Designing a minibinder against a small NADH-ubiquinone oxidoreductase subunit

An arginine stands out from a strand of our target, offering a partner both a long stem to lie against and a positively charged tip. Nearby are hydrophobic strand residues, an aspartate, another arginine and a helix bearing a tyrosine. The target is the NADH-ubiquinone oxidoreductase 10.5 kDa subunit of Neurospora crassa.

Target sequence: MSGRFAFNKGLKEVRFLFCQTGEHSAATRSFLLRNYPAMKKDNPATPILIRDASGTLPKVYARFEFGKEKSQSLEGLSDQQIEETVSSLVKNNS

Starting minibinder, 69 residues: GRLRRFRITVVVDGEDENGRPLLYADLPGNIHLPESSKIFRLVREELDKRGIKPDREERVYEVEIELNQ

Predicted starting complex, target first:
């Protein structure tokens, strides 16, 4: 898992929104438990923000240079789908 | 346990359902994520000491906290 998330150079920050206890966020919590250390290690200059768990449906948000912003719901996705979604978002592989 | 100090970048962006600052934190990579609720409690205590309130624009703060591990 280490080294899988080399962020796009134009990526300024990532935010993860989720509920600490809700079943809708369980896969997102699992993804972060497994991958947050490696993402931080691979991208030390890029903030990866965790929302204080006050209840929200799971979502990932990315802010890029030049005012570009993208977001994607993680609700209902499997662990593999979350990995693919986050990887696509942070690498800007359109 | 050993005390460890962490410097955490905290973004305040709006307010939660109780009117408190809505917080996002860039956590240390070596933190155990299930402990994040303890981290946010300590961050909120520090921001309260500073009198930080929600604002129309997001605000960024650096907060130092100590955790016993």
């Amino acid at each position: 898992m280490s080294g899988r998330f080399a962020f796009n150079k134009g990526l300024k920050e990532v935010r993860f929104l989720f509920c600490q206890t809700g079943e809708h966020s369980a896969a997102t919590r699992s993804f972060l438990l497994r991958n947050y250390p490696a993402m931080k290690k691979d991208n030390p200059a890029t903030p990866i923000l965790i929302r204080d768990a006050s209840g929200t449906l799971p979502k990932v948000y990315a802010r890029f240079e030049f005012g570009k912003e993208k977001s994607q719901s993680l609700e209902g996705l499997s662990d593999q789908q979350i990995e693919e979604t986050v990887s696509s978002l942070v690498k800007n592989n359109s | 346990g050993r005390l460890r100090r962490f410097r955490i970048t905290v973004v305040v962006d709006g307010e939660d359902e109780n009117g408190r600052p809505l917080l996002y934190a860039d956590l240390p990579g070596n933190i155990h994520l299930p402990e994040s609720s303890k981290i946010f409690r300590l961050v909120r205590e520090e921001l309260d000491k500073r009198g930080i309130k929600p604002d129309r624009e997001e605000r960024v703060y650096e907060v130092e906290i100590e955790l016993n591990q």

The binder's second strand pairs with the target backbone at Ile50 and Asp52, placing side chains beside that prominent arginine, Arg51. The following binder loop meets the target helix around Tyr36. All structures and binding outcomes here are computer predictions, and none comes from an experiment. Each step mutates the parent sequence, meaning the best design so far, and is compared with it.

Step 1 combines Leu27→Glu, Gly29→Leu and Pro34→His, and the variant is far less likely to bind, by the model. In the parent, these loop residues face the target helix: Leu27 rests on Tyr36, Gly29 grazes Pro37 and Lys40, and Pro34 touches the target's Leu33. The variant cannot be placed reliably. A charge in place of leucine may spoil a hydrophobic contact, but any of the mutations could contribute.

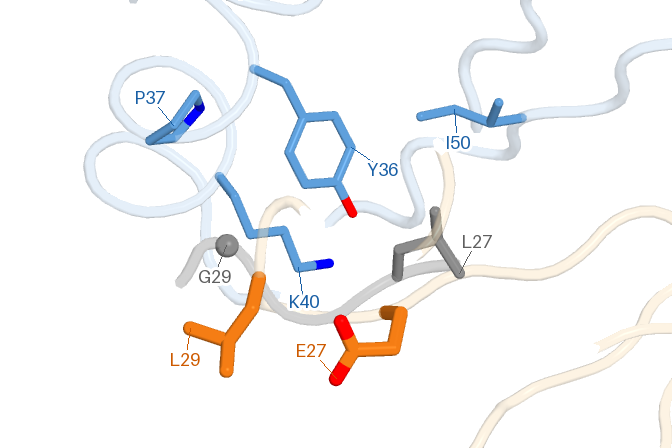
Leu27→Glu and Gly29→Leu near target Tyr36, Pro37 and Lys40, with old side chains gray, new ones orange and target residues blue. These views use one predicted model apiece and draw its polar contacts as dashes; a bond that most other predictions lack is treated as absent in the text.

Step 2, Tyr24→Trp, scores below the parent. From the binder's second strand, tyrosine lies against target Arg15, Leu17, Leu49 and Arg51. Tryptophan loses Leu17, while binder Val11 leaves target Leu49 and binder Glu58 loses its salt bridge to Arg15. In this setting, the larger ring may unsettle its neighbours.

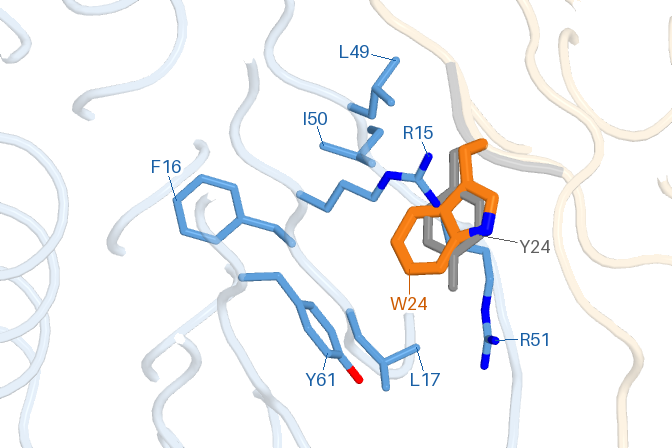
Tyr24→Trp among target residues including Arg15, Leu17, Leu49 and Arg51.

Step 3 makes Tyr24→His, Gly29→Tyr and Ser36→Tyr, giving a poorer predicted binder. His24 hydrogen-bonds to target Arg51 but no longer reaches Leu17. The new Tyr29 covers target Pro37 and Lys40, and the tyrosine at binder position 36 meets target Phe18 and Gln20. Meanwhile, binder Leu22 slips off Arg51. Added contacts do not guarantee improvement, and we cannot tell which mutation carries the cost.

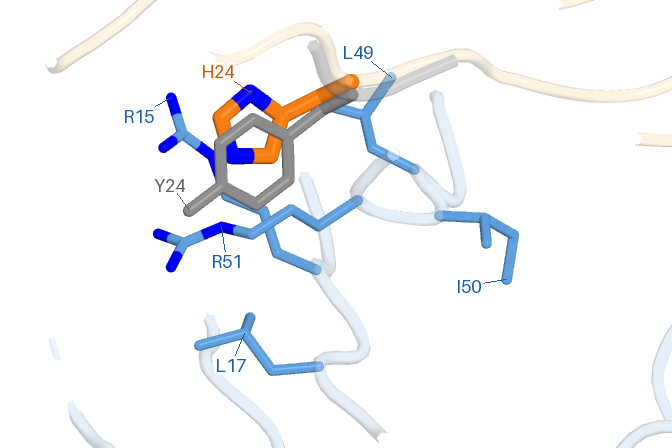
Tyr24→His beside target Arg15, Leu17, Leu49 and Arg51.

In step 4, Leu27→Arg alone scores far below the parent. Leucine had packed against target Tyr36, with its backbone hydrogen-bonded to Tyr36 and Lys40; with arginine, no dependable binding arrangement emerges. Read alongside step 1, this suggests that the target's aromatic ring favors a nonpolar neighbour over a charged one.

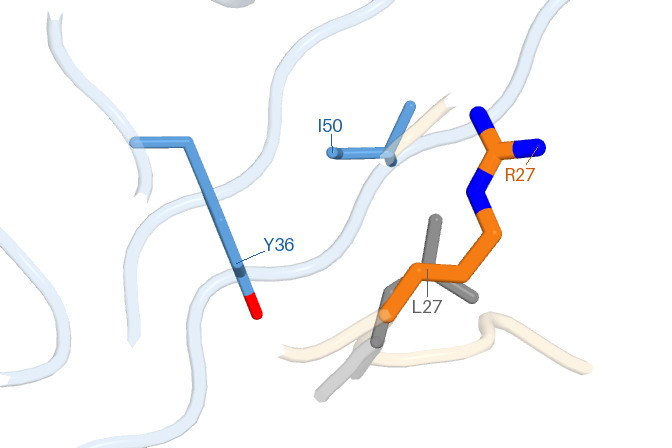
Leu27→Arg with target Tyr36 and Ile50.

Step 5 pairs Phe40→Trp with Tyr61→Ile, and the model finds binding less likely. On the binder helix, Trp40 touches target Ile50, Arg51 and Asp52, just as phenylalanine does. Position 61, on the third strand, has no lasting target contact in either form. Elsewhere, binder Leu22 loses Arg51 and Tyr24 loses target Leu17. The extra bulk might shift the interface, or Ile61 might affect the binder's own fold.

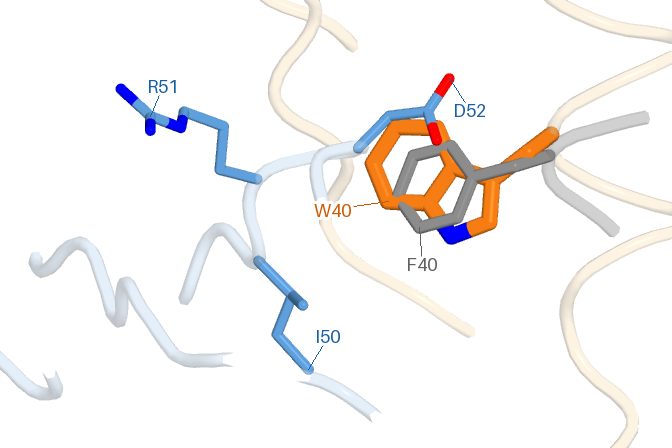
Phe40→Trp against target Ile50, Arg51 and Asp52.

Step 6, Leu22→Glu, yields a better predicted binder. Leucine on the second strand simply leans on target Arg51. Glutamate keeps that packing and adds a salt bridge, using both the stem and the tip of the arginine, which plausibly explains the gain. The backbone of binder Leu23 also picks up a hydrogen bond to Arg51. This variant becomes the parent sequence.

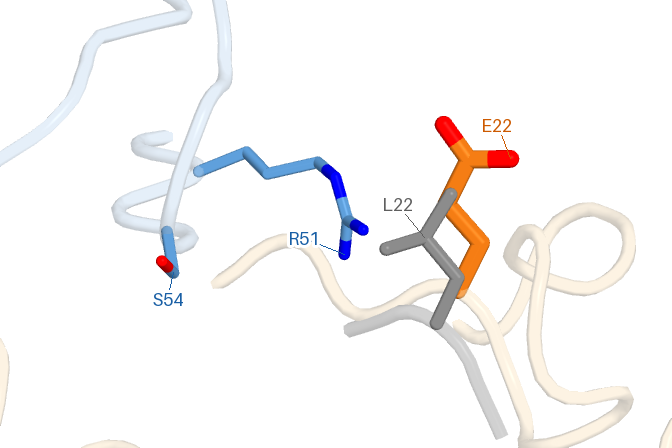
Leu22→Glu near target Arg51 and Ser54.

With Ala25→Leu and Glu58→Arg, step 7 scores about level with the parent. Binder position 25 keeps its hydrogen bond to target Ile50, a backbone interaction that either side chain allows. In a binder loop, Arg58 gives up the salt bridge to target Arg15, but also removes a negative charge from beside target Glu13, so the effects may cancel. Neither mutation is kept.

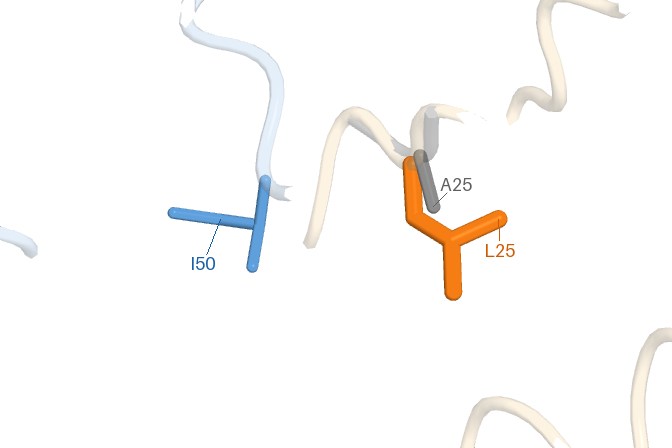
Ala25→Leu next to target Ile50.

Step 8 introduces Asp13→Tyr and Tyr24→Met, and the result is a far poorer predicted binder. In the parent, Asp13 on the first strand forms a salt bridge with target Arg15, and Tyr24 packs against the same arginine and its neighbours. The variant's position on the target is uncertain. Removing a charge and a ring from one patch may be too much, though their effects are not separated.

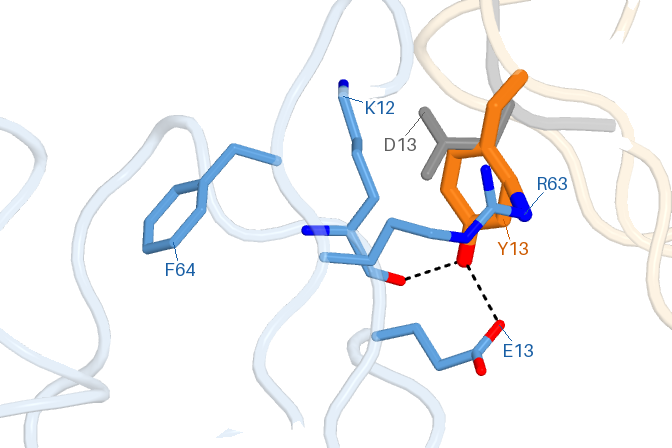
Asp13→Tyr, with the old binder laid onto the new pose, near target Lys12, Glu13, Arg63 and Phe64.

Step 9, Ser37→Pro, makes binding less likely, by the model. This serine in the binder helix hydrogen-bonds to target Asp52 through both backbone and side chain. Proline has neither an amide hydrogen nor a hydroxyl to donate, and instead rests against target Gln20. The lost bonds are the likely cost, and neighbouring binder Ser36 also loses its hold on Gln20 and Asp52.

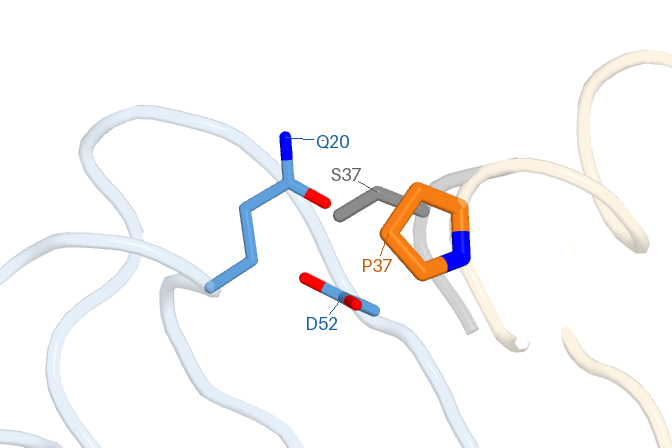
Ser37→Pro with target Gln20 and Asp52.

Step 10 brings together Tyr24→Trp, Ala25→Leu and Gly29→Pro, and scores slightly above the parent. Trp24 retains the tyrosine's contacts and extends to target Phe16, Ile50 and Tyr61. Leu25 preserves the strand pairing. Where glycine only skimmed the target helix, Pro29 settles against Pro37, Lys40 and Lys41, and may also stiffen the binder loop. Tryptophan alone was unfavorable in step 2, so either its surroundings matter or the other mutations outweigh it. All three pass into the parent sequence.

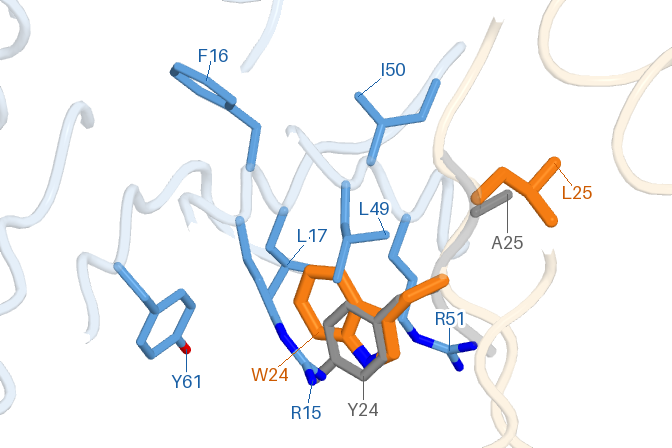
Tyr24→Trp and Ala25→Leu among target residues including Arg15, Phe16, Ile50, Arg51 and Tyr61.

In step 11, Asp13→Glu, Trp24→Thr and Phe40→Tyr leave the design far less likely to bind, by the model. The parent uses Asp13 to pair with target Arg15, Trp24 to cover the target strands, and Phe40 to meet Ile50, Arg51 and Asp52. No convincing complex forms after the changes. Shrinking the broad ring is a tempting explanation, but the two subtler mutations cannot be excused.

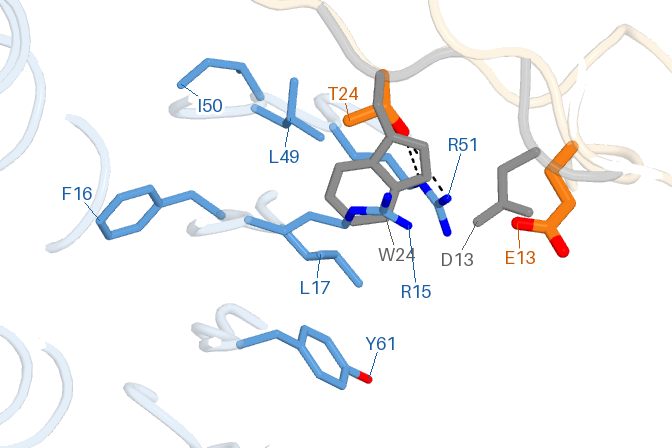
Trp24→Thr and Asp13→Glu near target Arg15, Leu17, Leu49 and Arg51.

Step 12, Leu25→Asp, produces a far poorer predicted binder. Leucine's backbone pairs with target Ile50, whereas the aspartate variant finds no reliable placement. Both alanine and leucine support this pairing, so size seems secondary. Aspartate is a poor strand former and is costly to bury, and either property could disrupt the joined strands.

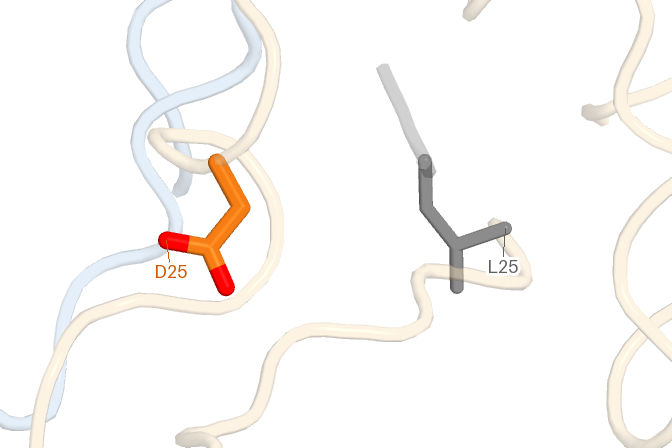
Leu25→Asp, with the old binder laid onto the new pose and no target residue close enough to draw.

Step 13 applies Ser37→Pro to the current parent and scores below it. Serine's hydrogen bonds to target Asp52 are again exchanged for contact with Gln20, and the backbone of binder Pro34 loses its bond to Gln20. As in step 9, the packing seems not to repay the lost polar interactions.

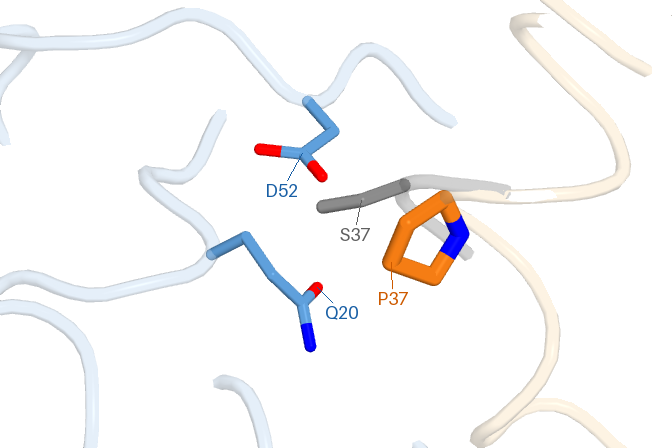
Ser37→Pro beside target Gln20 and Asp52.

After Leu33→Ala in step 14, the design is about as likely to bind as its parent, by the model. This binder loop leucine lies on target Leu32 and Tyr36, while alanine only brushes the target's own Leu33. Binder Pro34 and Glu35 gain contacts with target Tyr36 and Phe18, respectively, which may compensate. The parent keeps its leucine.

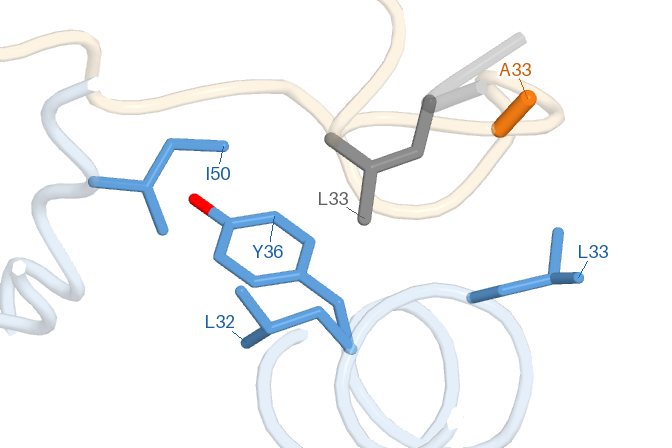
Binder Leu33→Ala facing target Leu32, Leu33, Tyr36 and Ile50.

Step 15 combines Glu22→Ile and Ser36→Leu for a slightly better predicted binder. In this parent, Glu22 packs against target Arg51 without the salt bridge seen earlier, and isoleucine maintains that packing. On the binder helix, Leu36 trades serine's hydrogen bonds with target Gln20 and Asp52 for hydrophobic contact with Phe18. Covering that ring may help, though neither mutation is tested alone. Both are carried forward.

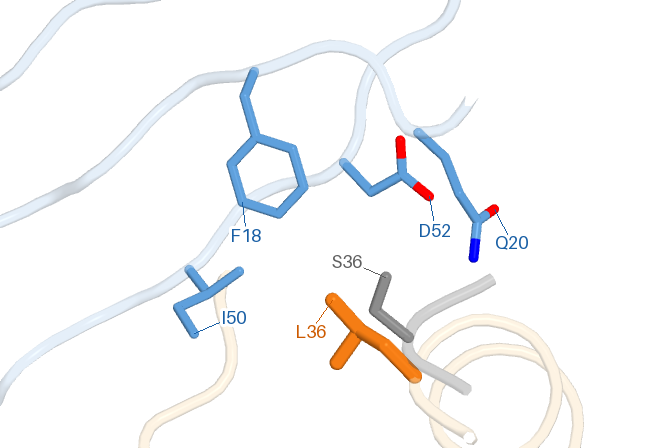
Ser36→Leu with target Phe18, Gln20, Ile50 and Asp52.

Step 16 makes Ser37→Pro in this new parent, and the two score about the same. Here serine has no hydrogen bonds to target Asp52 and only a glancing contact with Gln20, against which proline packs. The earlier penalties therefore seem to reflect the bonds that proline removed. Serine stays.

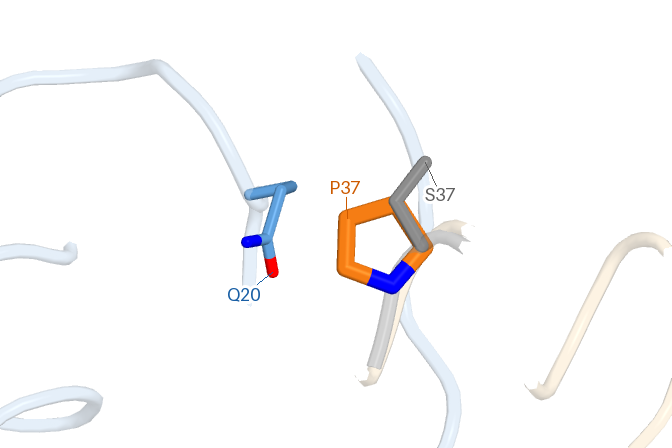
Ser37→Pro next to target Gln20.

Step 17, with Trp24→Asp, Pro34→Val and Leu36→Met, scores slightly below the parent. Asp24 loses the ring's contacts with target Arg15 and Ile50 but forms a salt bridge to Arg51, as does binder Asp13. Val34 largely withdraws from target Leu33, while Met36 touches target Phe18 and Ile50. The new charge pairs may cushion the losses, and the model evidently can do without a ring at position 24. The parent is retained.

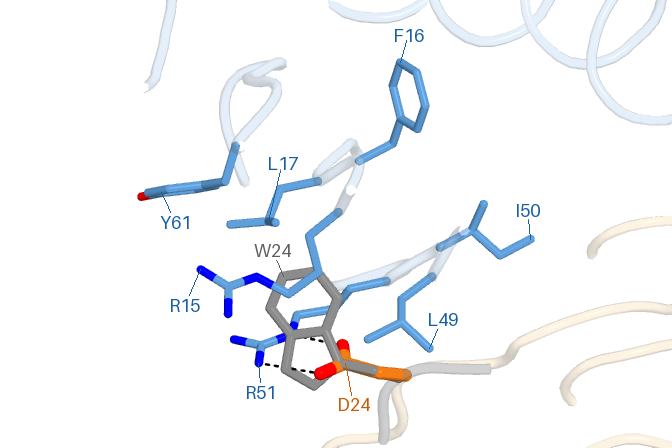
Trp24→Asp among target residues including Arg15, Leu49, Ile50 and Arg51.

The best design overall comes from step 15 and is a far better predicted binder than the start, with a confidently modelled interface. Its net mutations are Leu22→Ile, Tyr24→Trp, Ala25→Leu, Gly29→Pro and Ser36→Leu.

Final sequence: GRLRRFRITVVVDGEDENGRPILWLDLPPNIHLPELSKIFRLVREELDKRGIKPDREERVYEVEIELNQ

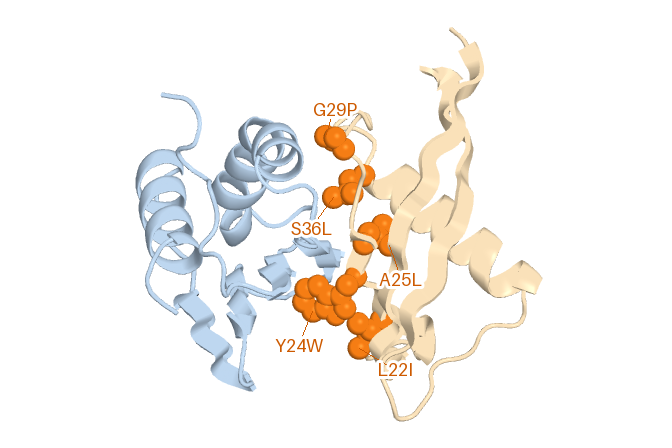
The whole final complex, with the target pale blue, the binder pale orange and side chains that differ from the start as orange spheres.

For this target, the predictions favor a binder strand that pairs with the backbone of Ile50, using a nonpolar residue such as alanine or leucine at binder position 25. Position 22 lies along target Arg51, where glutamate improves on leucine and isoleucine also serves. The leading designs spread an aromatic ring from position 24 across target Arg15, Leu49 and Arg51, with the choice of ring apparently depending on context. Acidic side chains meet the surrounding positive charges, binder Asp26 pairing with target Lys40 and binder Glu58 with target Arg15.

Around that strand, the favored design uses nonpolar contacts: binder Leu27 on target Tyr36, Pro29 on the target helix, Leu36 on target Phe18, and Phe40 against target Arg51 and Asp52. The evidence for Pro29 and Leu36 comes only from combined mutations. The predictions argue most clearly against aspartate at binder position 25 and arginine at 27. They also discourage changing positions 13 and 24 together in the ways tried, and placing proline at 37 wherever serine there hydrogen-bonds to target Asp52.